Designing a minibinder for a galactosyltransferase

The target is UDP-Gal:alpha-D-GlcNAc-diphosphoundecaprenol beta-1,3-galactosyltransferase from Actinomycetes.

Target sequence: MPTEAFSLLLPVYRGDRPDFLRRAFRSSVDDQTLRPDEVVVVRDGPVSAELARTMAELAEASPVPVVTVELARNMGLAYALERGLEACAHDIVARMDADDISLPERFARQLALISDGLDLVGTGMYEFADEVGTIAGRRTPPVGADAISRYARFHDPFNHPTVVYRRQAVKRAGGYLPLGLMEDYYLFARMIQSGARASRTSRTRS

Starting binder sequence: MKKLEKRIYKYGKKFYEEAKKKPNVKAEILKDDEENYTFEFKAIIEGILMVFTFDGDGINFSPSKLKKV

All structures here are predicted, and each reported effect rests on a computed assessment of the interface, not on a measurement.

What happens if the binder's loop residues change by M1→L and D57→Q? Predicted affinity stays about the same. The starting design has no reliable docking position. Here L1 finds no lasting partner and the uncharged Q57 only grazes the target's R139 and P141, so the starting design remains the template.

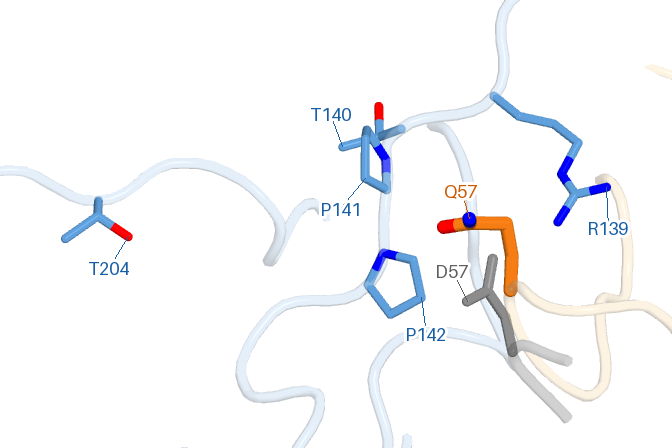
D57→Q near the target's R139 and P141, with the old side chain gray, the new one orange and target residues blue. These views use one predicted model apiece and draw its polar contacts as dashes; some don't hold up in repeat predictions, and the text doesn't count them.

Suppose the helix receives Y11→L and F15→L instead? The modelled interaction gets weaker. Both aromatic rings give way to smaller aliphatic side chains, but neither design docks convincingly, so contacts cannot explain the decline.

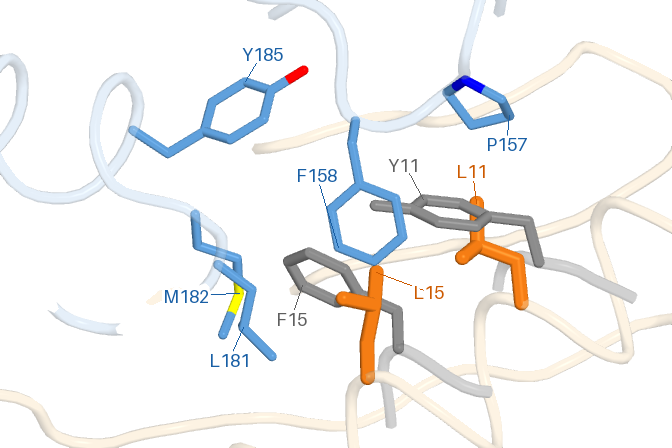
Y11→L and F15→L with the target's P157, F158, L181, M182 and Y185.

How about R7→Y in the helix and G58→M in a loop? This pair is expected to reduce affinity. It removes a positive charge and a flexible glycine, although with the pose still uncertain, the cause is unclear.

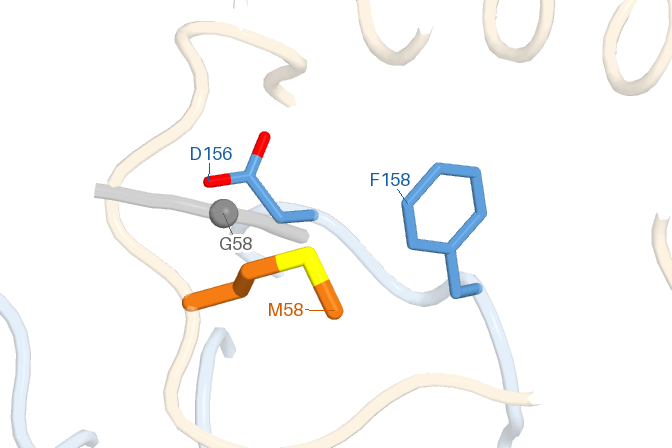
G58→M with the target's D156 and F158, the old binder overlaid on the new pose.

What do I59→W and S62→N do in the binder's fourth strand? The modelled interface is essentially unchanged. A large ring and a polar amide leave the binder without a settled pose, and neither is kept.

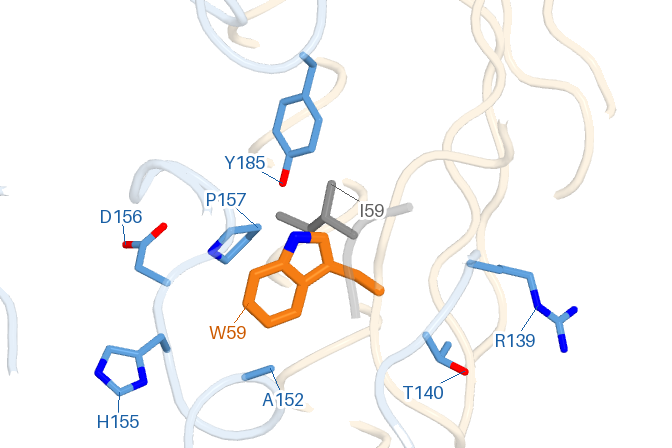
I59→W with the target's A152, H155, P157 and Y185.

And E46→D in a loop, with P63→I in the fourth strand? Predicted binding holds level. Shortening the acid and freeing the backbone from proline's ring yield no dependable docking, so the template stays.

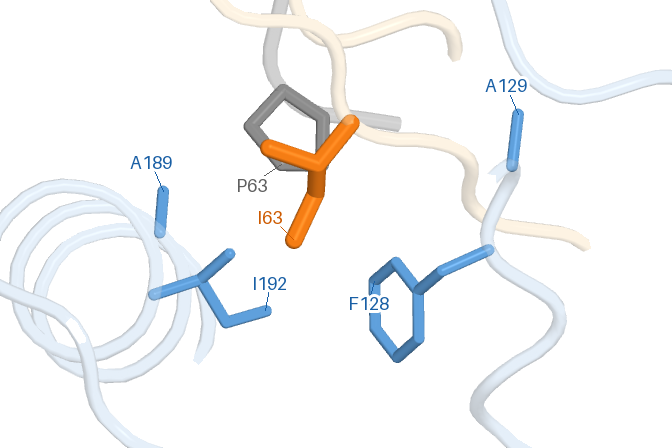
P63→I with the target's F128, A129, A189 and I192.

Where do F15→M in the helix and S62→K in the fourth strand lead? Little change in affinity is expected. With a flexible hydrophobic chain and an added positive charge, the binder's placement remains uncertain, and the pair is set aside.

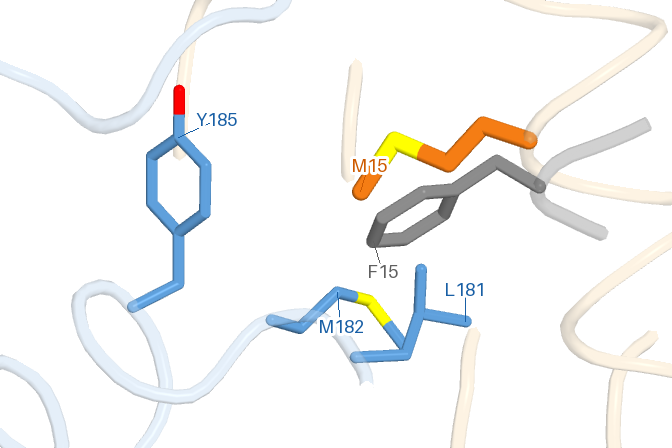
F15→M with the target's L181, M182 and Y185.

What follows from K22→Y in a loop and I59→L in the fourth strand? The modelled interface improves greatly, and this design becomes the template. A defined pose appears: the binder's Y22 lies against the target's L179 and G180 and hydrogen-bonds to the G180 backbone, while L59 rests on the target's Y185. Tyrosine offers both a flat face and a hydroxyl, and leucine's branching may suit the neighbouring aromatic ring. Since they arrive together, neither can claim the gain alone.

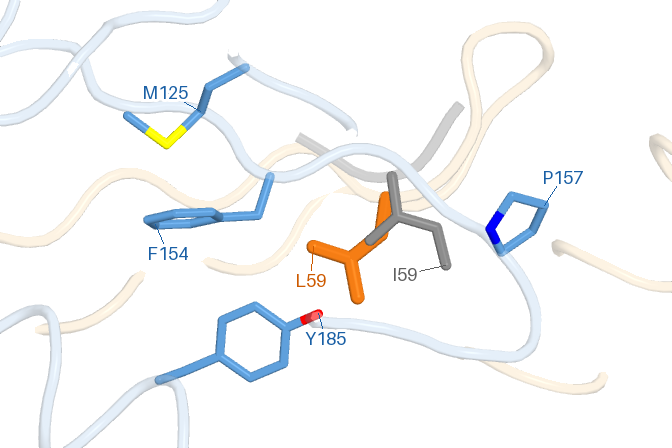
I59→L with the target's M125, F154, P157 and Y185.

How does this template respond to F52→L and N60→H, in the third and fourth strands? The modelled interaction gets much weaker. The binder's F52 covers the target's M182 and Y185, whereas leucine only skims M182. H60 loses asparagine's faint contact with the target's R153. The pose shifts, bringing the binder's M50 and F61 into contact but pulling V25 off M182. Poorer filling of the hydrophobic core is a plausible cause.

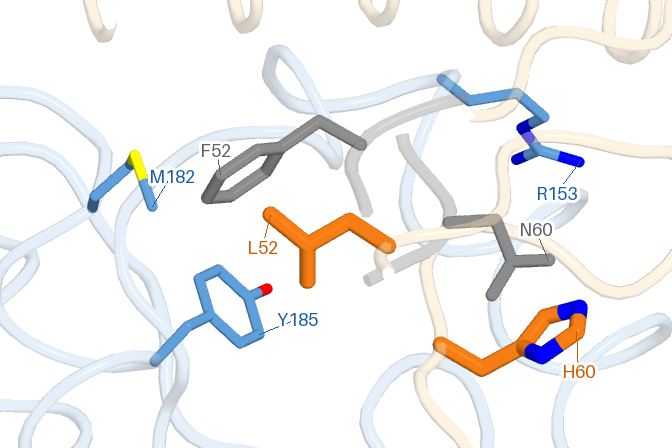
F52→L and N60→H with the target's R153, M182 and Y185.

What if F15→M returns, now with G47→N in a loop? The pair is predicted to boost binding and is carried forward. M15 keeps phenylalanine's contacts with the target's L181 and M182 but gives up Y185, and N47 brushes the target's Q193, where glycine had no steady partner. As the binder shifts, its M50 reaches Y185 and its E18 meets G180 and hydrogen-bonds to the L181 backbone, though Y22 stops packing against G180. Methionine's flexibility may permit this reseating, but its contribution is not isolated.

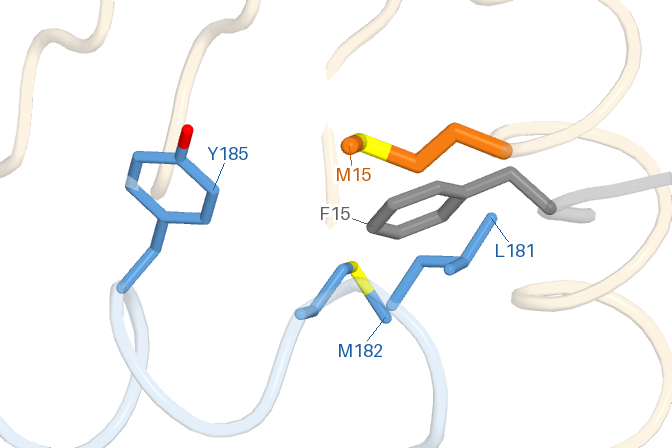
F15→M beside the target's L181, M182 and Y185.

What comes of I45→A in the second strand and S64→E in the fourth? The modelled interface deteriorates. The binder's I45 spans the target's L179 and Y186, while alanine reaches only Y186. E64 makes just a glancing contact with the target's R200, where serine had none. The shifted binder gains packing around L179, G180 and M182 but loses it at P157 and A189. Lost hydrophobic bulk probably outweighs any weak charge attraction.

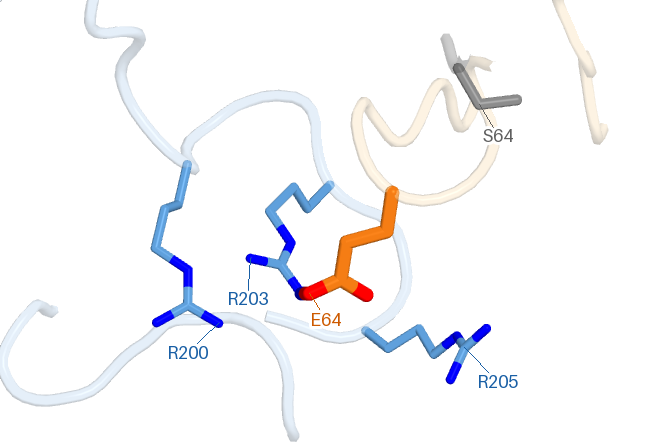
S64→E with the target's R200, R203 and R205, the old binder overlaid on the new pose.

Now consider R7→V in the helix with G58→M in the loop: what changes? Affinity is expected to fall sharply. Valine loses arginine's light contact with the target's D156 and F158, and position 58 goes from grazing the target's P157 to grazing G137. The binder's I8 slides from P157 to F158. Both designs with this methionine fare worse, suggesting that the loop needs glycine's flexibility, but both also remove R7.

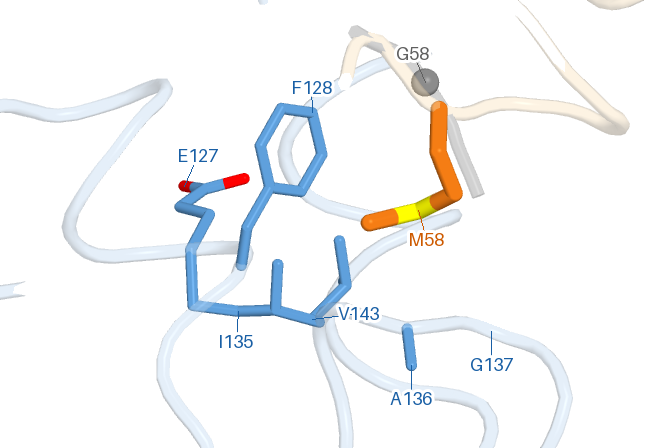
G58→M with the target's I135, A136 and G137, the old binder overlaid on the new pose.

What is the effect of K3→E and E18→D, both in the helix? They are expected to enhance affinity, and the template takes on both. Position 3 has no steady target contact with either charge. D18 gives up packing on the target's G180 but still touches L181 and hydrogen-bonds to its backbone. The binder's Y22 returns to G180, while I8 gains the target's F158 and A43 gains M182. The shorter acid may leave room for tyrosine, though the charge reversal could also contribute.

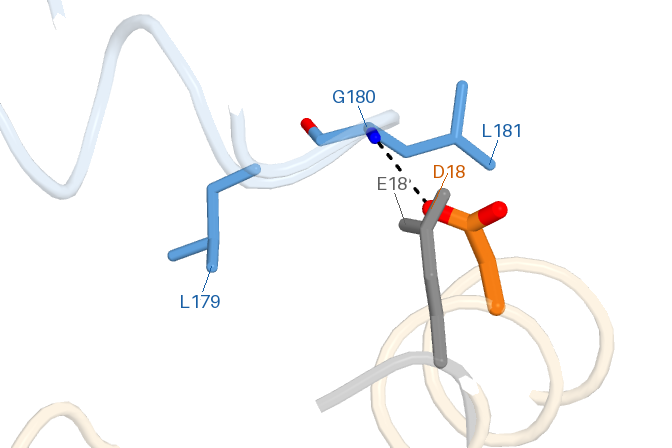
E18→D with the target's L179, G180 and L181.

How do L30→Y in the first strand and N47→F in the loop fare? They are predicted to diminish binding greatly. Position 30 stays clear of the target before and after. In the template, the binder's N47 now hydrogen-bonds to the target's Q193; phenylalanine cannot, and it finds no lasting contact as the binder adopts a different pose. This edge seems to favor a polar partner, although Y30 might also disturb the fold.

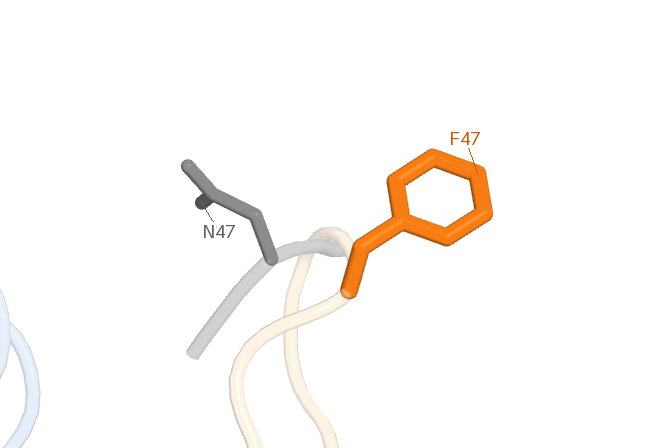
N47→F, with the old binder overlaid on the new pose and no target residue near enough to show.

What about K42→M and I45→W in the second strand? The modelled interface deteriorates markedly. Neither residue at 42 engages the target, and tryptophan touches the same target residues as isoleucine, L179 and Y186. Yet the binder shifts: despite new contacts through I48 and S62, its I8 and Y11 leave the target's P157, and N47 loses its bond to Q193. The large ring may act as a wedge. Together with the alanine design, this hints that position 45 needs moderate bulk.

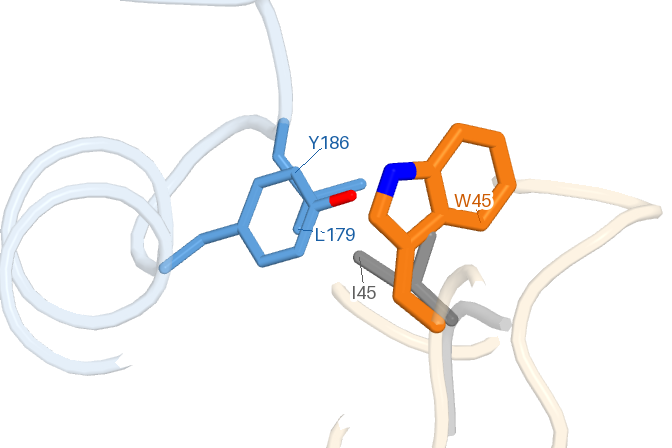
I45→W with the target's L179 and Y186.

What results from A43→Y and F52→Y, in the second and third strands? A large drop in affinity is predicted. In the template, both binder positions touch the target's M182, and F52 also meets Y185; with the tyrosines, no reliable pose remains. A ring in alanine's place may crowd the core, and an added hydroxyl at 52 may be buried without a partner.

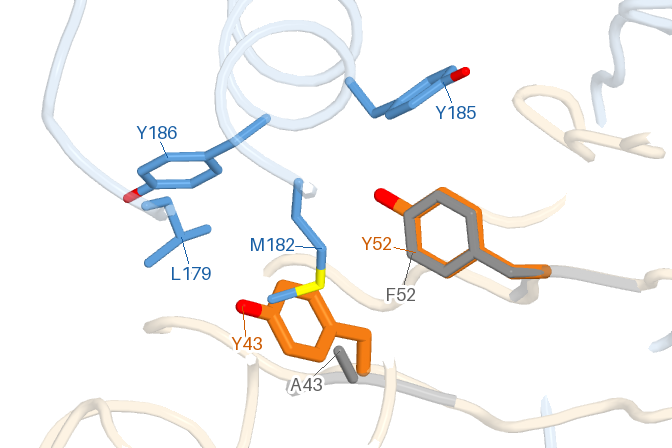
A43→Y and F52→Y with the target's L179, M182, Y185 and Y186, the variant overlaid on the template's pose.

And if Y22→K in the loop accompanies F61→V in the fourth strand? The modelled interaction becomes far weaker. Lysine still touches the target's L179 but loses both packing and hydrogen bonding at G180. Valine keeps the target's Y185 and gains Y126, but gives up F154 and the backbone bond to A152. In the shifted pose, the binder's D57 trades its bond to the target's H155 for a salt bridge with R138, while R7 and Y11 leave F158 and P157, respectively. Either lost ring could underlie the decline.

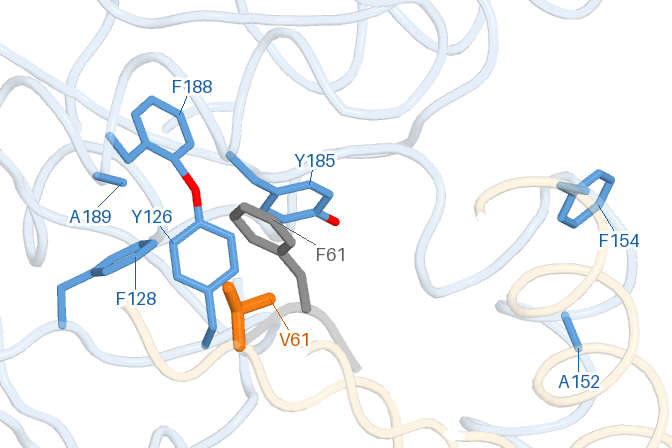
F61→V with the target's Y126, A152, F154 and Y185.

The best design overall therefore combines K3→E, F15→M, E18→D, K22→Y, G47→N and I59→L. Its modelled interface is well defined and far better than that of the start.

Final binder sequence: MKELEKRIYKYGKKMYEDAKKYPNVKAEILKDDEENYTFEFKAIIENILMVFTFDGDGLNFSPSKLKKV

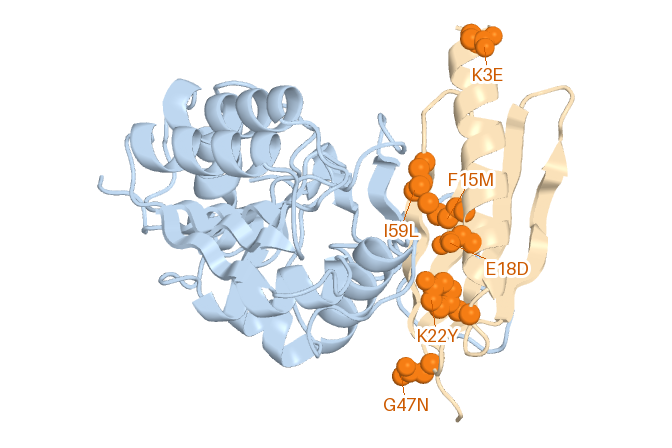
The final complex, with the target pale blue, the binder pale orange and the substituted side chains as orange spheres.

So what does this target want? The predictions favor close hydrophobic packing over its M182, Y185 and Y186, supplied by a phenylalanine at binder position 52, flexible methionines at 15 and 50, a small residue at 43 and a medium aliphatic one at 45. They also favor a binder strand that pairs backbone to backbone with the target's A152 and F154, with leucine at 59 and phenylalanine at 61 covering F154 and Y185. The binder's helix rests on the target's P157 and F158, using the hydrophobic surfaces of L4, R7, I8 and Y11.

Around this core, the predictions favor well-placed hydrogen bonds: a tyrosine at binder position 22 for the target's G180 backbone, a short acid at 18 for the L181 backbone, and an amide at 47 for Q193. They disfavor large rings at 43, 45 and 47, trimming 45, 52 or 61, adding a hydroxyl at 52, and replacing R7 and G58 together. Because every substitution is tested in a pair, each preference for a single position remains an inference.